The target is an ISAzo13 family transposase from Actinomycetes, possibly a single domain of it.

Target sequence: MAIGADVESSLRAKFEAVLPHLDERSARLVLAGEARALGHGGIAAVARASGASRSRVQQGVAELDSGEKPLGRVRRTGGGRKPGR

Starting nanobody, numbered sequentially along the chain: QVQLQESGGGLVQAGDSLRLSCTTSGSTSSIRAMGWFRQAPGEEREFGASISVSGVTIYADSVKGRFTISRDNAKNTVYLQMNSLKAEDTAVYYCAAKTALYGRRARNYDYWGQGTQVTVSS

Here is the predicted structure of the unmutated complex.
């Protein structure tokens, strides 16, 4: 069963209010989180609602899957890093 | 595709006001936001202001309080009202449009106008 028009409309309203305030990385994570939560068809629905390409949304989902640790690789000197750089 | 055409640039004195206009035409249904960037000689394009399809406005700190972005959907036109102009506002001003709601870097914008010169003399 595909994502319904009511769900997509709710996503669009949320995205129109929030996304203009976000930089590209933060937006990508928000879009990916929404797409993951919707499950099947979520990437397509999030892309339509946000105006982001499907591949951009897919990239964000892949980043969530692979980026469970803040740095993703062996840390450089001193330890962990903040995400906001 | 989408065509953007700026107008309203010119030479003014510091303290003056100027209004830029940007008219859109073509296949505009995918546009989610319009914005203004500016580029001084030898500098990178700098974000100035944007307005989304839902009316959310974003301003760079350097222009906040002095510039106002607005739109007239009936005329397919976005305006930049520039008040209290300073010599540092001298630049080529570009209208731009994007199909995503997020991001305020030049690379986030898909369509660009030709630019209009604004020169502020002291």
């Amino acid at each position: 069963m595909a994502i319904g028009a009511d769900v997509e409309s709710s996503l669009r309203a949320k995205f129109e209010a929030v996304l203009p305030h976000l930089d590209e990385r933060s937006a990508r994570l928000v879009l990916a989180g929404e797409a993951r939560a919707l499950g099947h068809g979520g990437i397509a629905a999030v892309a339509r609602a946000s105006g982001a390409s499907r591949s951009r949304v897919q990239q964000g989902v892949a980043e969530l899957d692979s980026g469970e640790k803040p740095l993703g690789r062996v840390r450089r000197t001193g330890g962990g890093r903040k995400p906001g750089r | 595709q989408v065509q953007l055409q700026e107008s309203g640039g010119g030479l003014v004195q510091a303290g003056d006001s100027l209004r830029l206009s940007c008219t859109t035409s073509g296949s505009t249904s995918s546009i989610r936001a319009m914005g203004w960037f500016r580029q001084a000689p030898g500098e990178e394009r700098e974000f100035g202001a944007s307005i989304s399809v839902s009316g959310v406005t974003i301003y760079a700190d350097s222009v906040k309080g002095r510039f106002t972005i607005s739109r007239d959907n009936a005329k397919n036109t976005v305006y930049l009202q520039m008040n209290s102009l300073k010599a540092e506002d001298t630049a080529v001003y570009y209208c731009a449009a994007k199909t995503a709601l997020y991001g305020r870097r030049a690379r986030n914008y898909d369509y660009w106008g030709q630019g209009t010169q604004v020169t502020v003399s002291s």

Every structure and binding outcome described here is predicted by computation rather than measured.

## Mutant 1: R32L

The CDR1 swap R32L is computed to be favorable. The original arginine only grazes target R48, S50 and G51, and leucine is similarly peripheral, near R12, S50 and G51. Elsewhere, binder S52 and A100 settle against target E16 and G51, respectively, and binder S54 trades packing against E16 for a new hydrogen bond to it, while binder V56 leaves target P20. The benefit may therefore be indirect, or come from removing a positive charge near target arginines. This mutant becomes the template, the design on which further swaps are made.

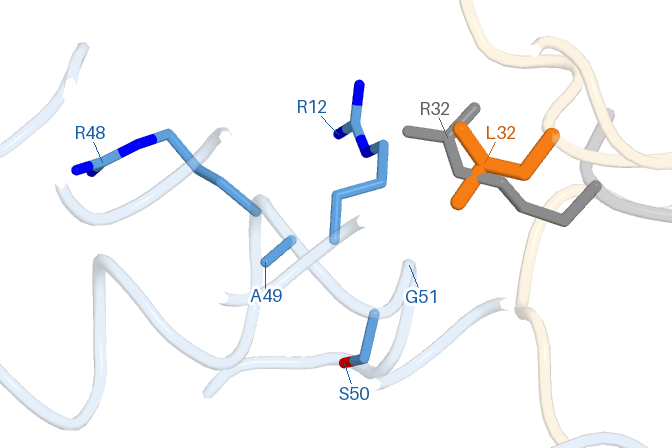
R32L is shown with the old side chain in gray, the new one in orange, and target R12, R48, S50 and G51 in blue. In every panel, a dashed line is a polar contact in that particular model; only those that persist from model to model count as bonds in the text.

## Mutant 2: G103R

Introducing G103R in CDR3 brings a large predicted loss. The glycine backbone hydrogen-bonds to the backbones of target L19 and L22, where a helix gives way to a loop. With arginine, the binder cannot be placed reliably, which suggests that so close an approach leaves little room for a side chain. The template keeps G103.

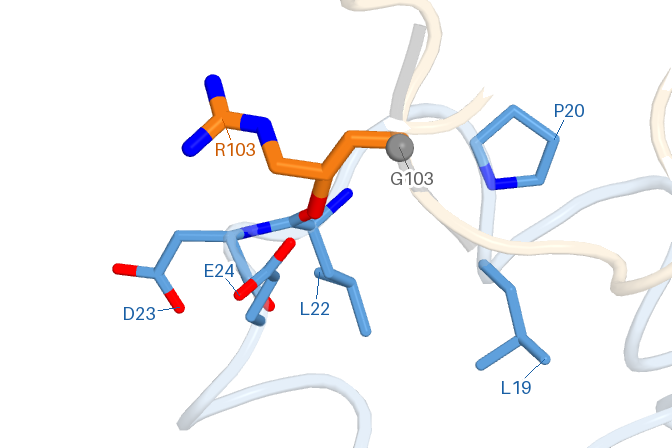
G103R is shown with target L19, P20, L22, D23 and E24.

## Mutant 3: R104N

R104N, in CDR3, yields a predicted gain. Arginine merely brushes target P20, whereas asparagine rests against it. The shorter, neutral side chain may fit the proline ring better. The gain comes even though binder Y102 loses contact with target L19, and target E24 loses its salt bridge to binder R107 and its hydrogen bond to binder N108. N104 joins L32 in the template.

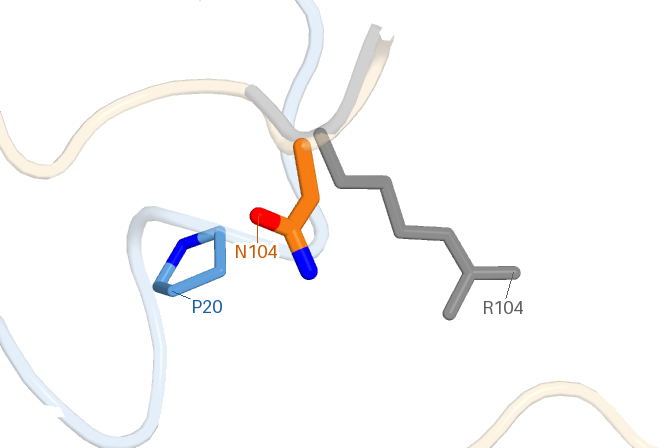
R104N appears beside target P20.

## Mutant 4: S54R

In CDR2, S54R is computed to be unfavorable. Serine hydrogen-bonds to target E16. Arginine instead forms a salt bridge with E16, lies against it and target R12, and hydrogen-bonds to target S9. These richer contacts do not explain the loss, although confining a flexible, positive side chain beside R12 could be costly. S54 stays.

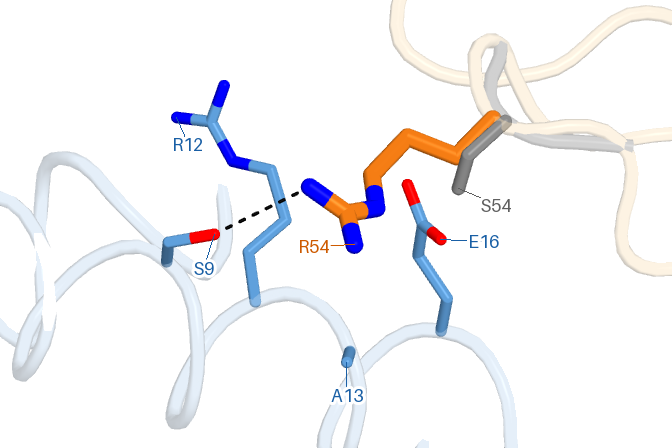
S54R is drawn with target S9, R12, A13 and E16.

## Mutant 5: S54V

A large predicted loss follows the swap S54V. Valine touches target E16 but lacks the hydroxyl that bonds to it. The binder shifts, and its S52 also loses its hydrogen bond and packing with E16. New contacts from binder V56 to target P20 and H21, and from binder Y102 to target L19, apparently cannot compensate. Taken with S54R, this suggests that the site suits a small hydrogen-bond donor, and serine is retained.

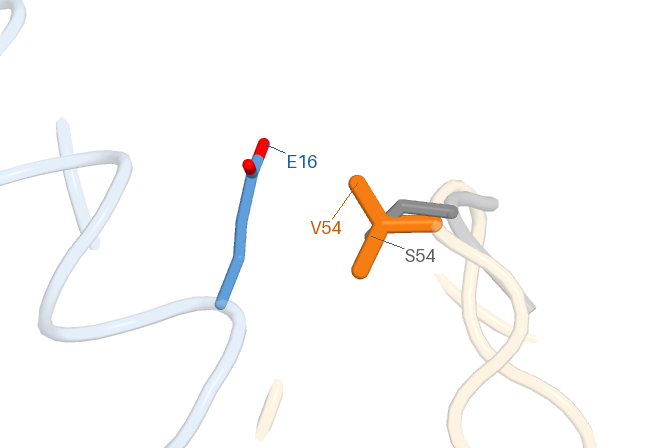
S54V is shown near target E16, with the old binder laid onto the new pose.

## Mutant 6: L32Y

The CDR1 swap L32Y is computed to be strongly unfavorable. Where leucine only skims the target, tyrosine presses against target S50 and G51 and hydrogen-bonds to the backbone of target R48. The contacts alone do not account for the result. Since leucine outperforms both arginine and tyrosine, a moderately sized nonpolar residue may suit this edge. The template keeps L32.

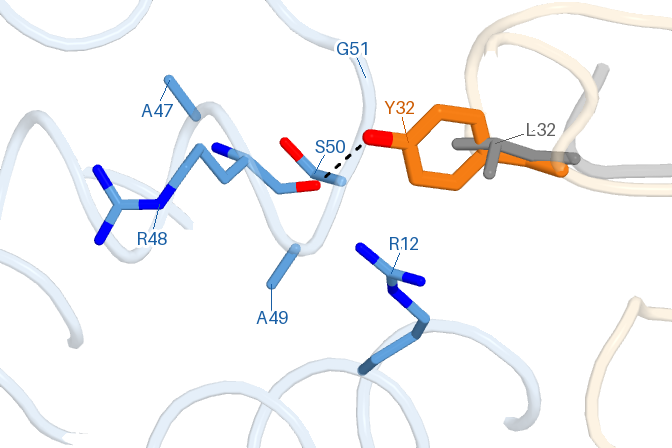
L32Y appears with target R12 and A47 through G51.

## Mutant 7: N104Q

N104Q leaves predicted binding essentially unchanged. Like asparagine, glutamine lies against target P20. The mutant also shows a main-chain hydrogen bond between Q104 and P20, and binder Y102 regains contact with target L19. Either amide length seems acceptable at this CDR3 position, and N104 remains in the template.

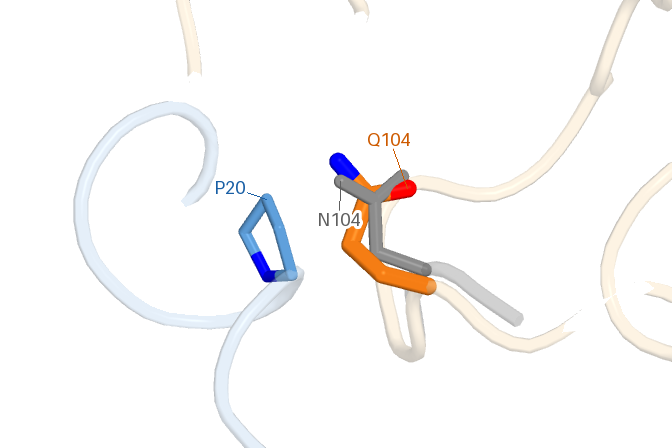
N104Q is drawn beside target P20.

## Mutant 8: R107L

The CDR3 swap R107L produces a large predicted loss. R107 has no persistent target contact in the template, yet the leucine mutant has no dependable bound arrangement. Direct contacts offer no explanation, though arginine may support the loop's shape or suit a solvent-facing position. The swap is discarded.

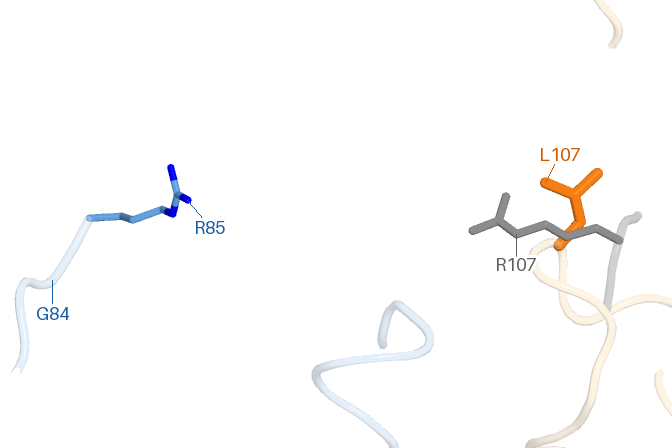
R107L is shown with target G84 and R85.

## Mutant 9: N104G

Removing the side chain with N104G is computed to be unfavorable. Glycine makes a main-chain hydrogen bond with target P20 but gives up asparagine's packing against it. That packing plausibly matters, since asparagine and glutamine provide it, while the less favorable arginine and glycine do not. N104 is kept.

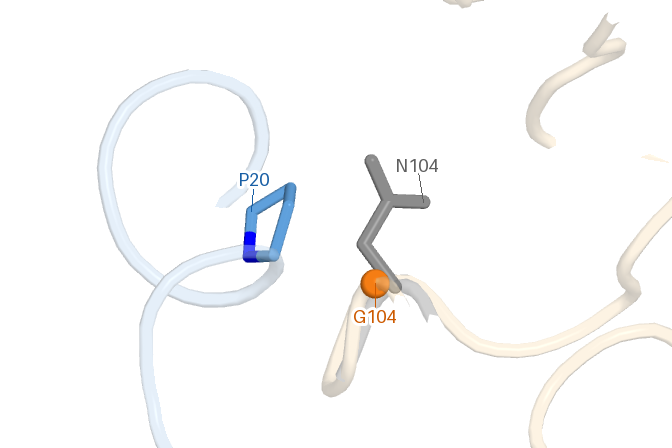
N104G appears next to target P20.

## Mutant 10: L101I

L101I, in CDR3, gives a predicted loss. Leucine nestles among the target's helical residues F15, E16, L19 and S50, and its backbone hydrogen-bonds to that of S50. Isoleucine instead meets target A52 as the binder shifts. Binder A100 leaves target G51, and binder Y102 exchanges its contacts with target A52 and R56 for one with D23. The isomers are similarly hydrophobic, so branching next to the backbone probably fits this site poorly. Leucine stays.

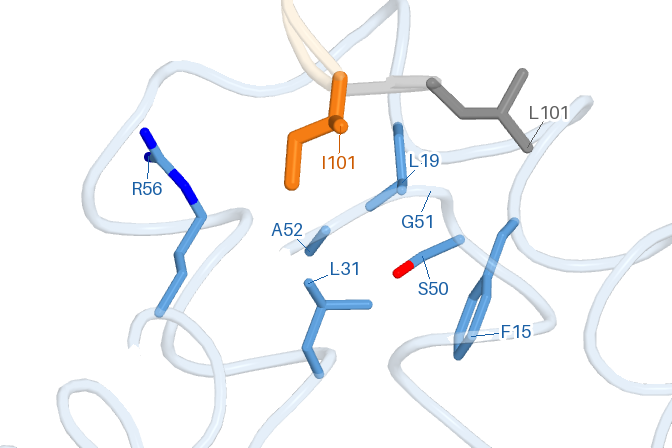
L101I is drawn among target F15, L19, L31, S50, G51, A52 and R56.

## Mutant 11: S52R

The CDR2 swap S52R is computed to be highly unfavorable. Serine sits against target E16 and hydrogen-bonds to it, whereas no credible complex emerges with arginine. Opposite charges might seem a good match, but arginine is probably too long for a position this close to the target helix. The template retains S52.

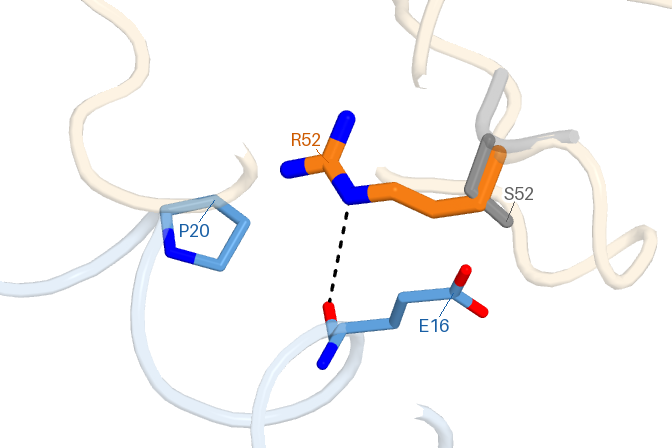
S52R is shown with target E16 and P20.

## Mutant 12: T99Q

With T99Q in CDR3, the predicted loss is large. Both residues make only glancing contact with target S50 and G51. Over in CDR2, however, S52 and S54 lose their hydrogen bonds to target E16, and S52 its packing too. Binder S54, V56 and Y102 gain packing against target E16, P20 and L19, respectively. As with S54V, added packing seems a poor substitute for the serine hydrogen bonds. T99 is kept.

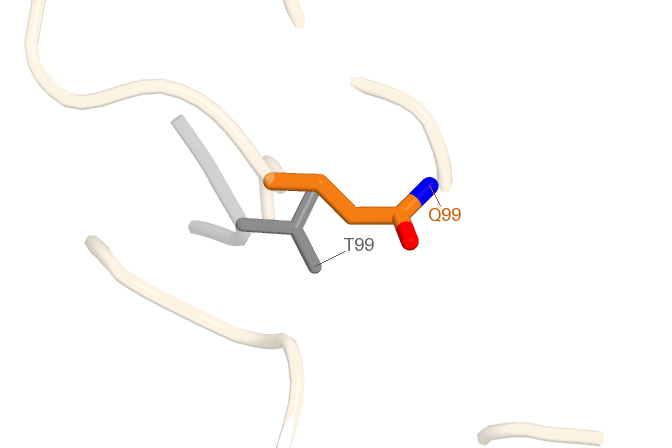
T99Q is shown with no target residue close enough to be drawn.

## Mutant 13: Y102H

A predicted gain accompanies Y102H in CDR3. Tyrosine contacts target A27, A52 and R56, and hydrogen-bonds to R56. Histidine keeps A27, gives up the others and lies against target E24. Its smaller, polar ring may better suit the surface beside this acidic residue, although no hydrogen bond or salt bridge to E24 is modelled. H102 enters the template.

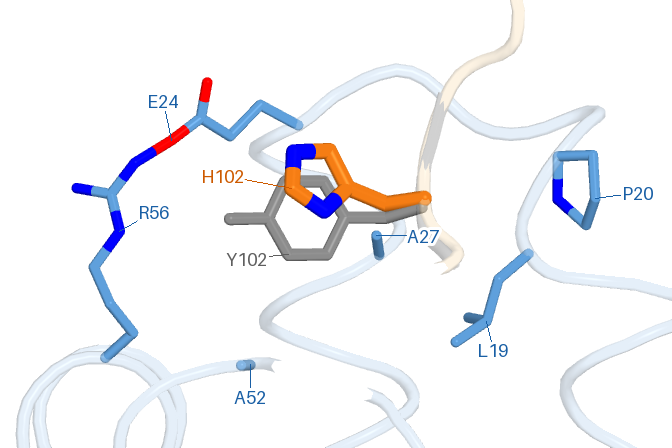
Y102H appears with target L19, P20, E24, A27, A52 and R56.

## Mutant 14: V53Y

The CDR2 swap V53Y is computed to be roughly neutral. Valine has marginal contact with target R12 and E16, and tyrosine only with E16. Although it lies between the binder's S52 and S54, this position appears to accept extra bulk without putting it to use. The template keeps V53.

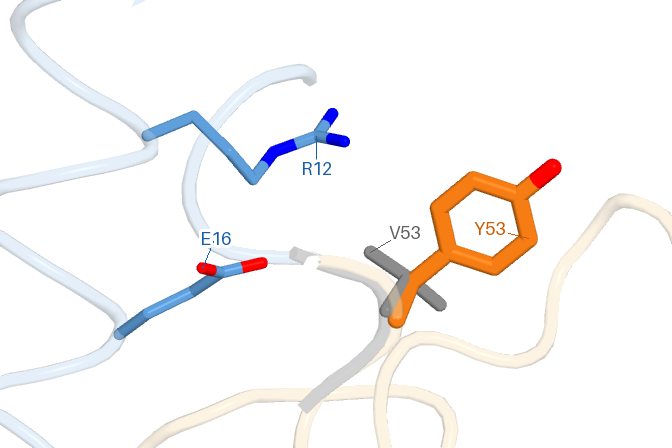
V53Y is drawn with target R12 and E16.

## Mutant 15: G103Y

G103Y incurs a large predicted loss. Glycine's main-chain hydrogen bonds to target L19 and L22 hold CDR3 close to the target, while the tyrosine mutant yields no trustworthy placement. As with arginine, crowding is a likely cause, and the swap is dropped.

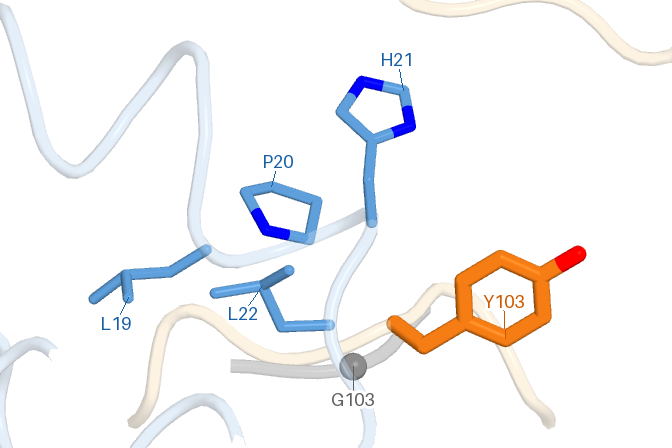
G103Y is laid onto the earlier design's pose, with target L19, P20, H21 and L22.

## Mutant 16: G103S

The swap G103S is computed to be strongly unfavorable. Serine only brushes target L19, P20 and L22, without glycine's backbone hydrogen bonds. Binder H102 also loses target E24 and A27, and binder N104 loses the main-chain bond to target P20 that it has in the current template. Even a small side chain appears to unseat this stretch of CDR3, so G103 stays.

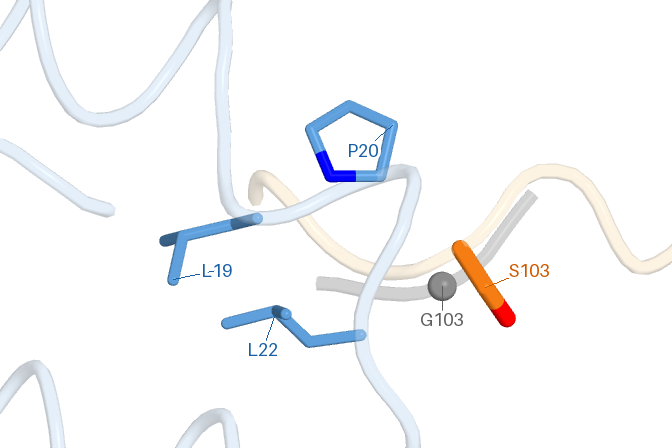
G103S is shown with target L19, P20 and L22.

## Final design

The best design carries R32L, R104N and Y102H. Together they give a large predicted gain over the starting nanobody, with an interface modelled at moderate confidence.

Final sequence: QVQLQESGGGLVQAGDSLRLSCTTSGSTSSILAMGWFRQAPGEEREFGASISVSGVTIYADSVKGRFTISRDNAKNTVYLQMNSLKAEDTAVYYCAAKTALHGNRARNYDYWGQGTQVTVSS

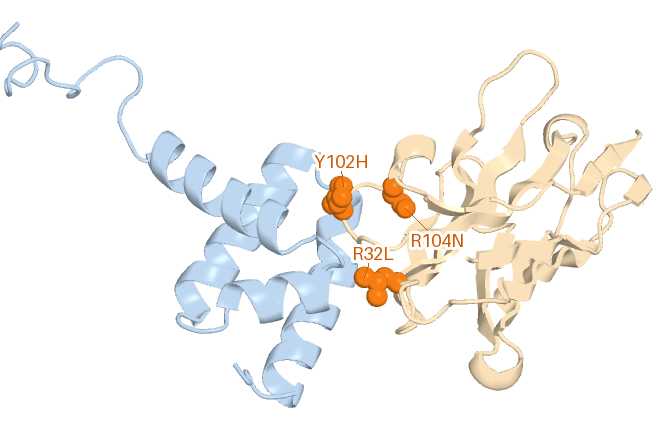
The whole final complex is shown with the target in pale blue, the binder in pale orange, and the side chains changed by R32L, R104N and Y102H as orange spheres.

## What the predictions favor

The predictions favor a CDR3 that meets this target backbone to backbone. Binder L101 fits against target F15, E16 and L19 and bonds to the S50 main chain, while binder A100 rests on target G51. Glycine at 103 allows backbone bonds to target L19 and L22. On either side, histidine is preferred to tyrosine at 102, against target E24 and A27, and a neutral amide at 104 suits target P20.

In CDR2, the predictions favor serines at 52 and 54 for hydrogen bonding to target E16, with binder V56 and I58 adding packing against target E16 and P20. Leucine is the best residue tried at peripheral position 32, and position 53 accepts valine or tyrosine.

They disfavor any of the side chains tried at 103, isoleucine at 101, glycine at 104, arginine at 32, 52, 54 or 104, valine at 54 and tyrosine at 32. Binder T99 and R107 are best retained despite making little direct contact. Extra contacts alone do not ensure a predicted gain, particularly when they come at the expense of the serine bonds to target E16.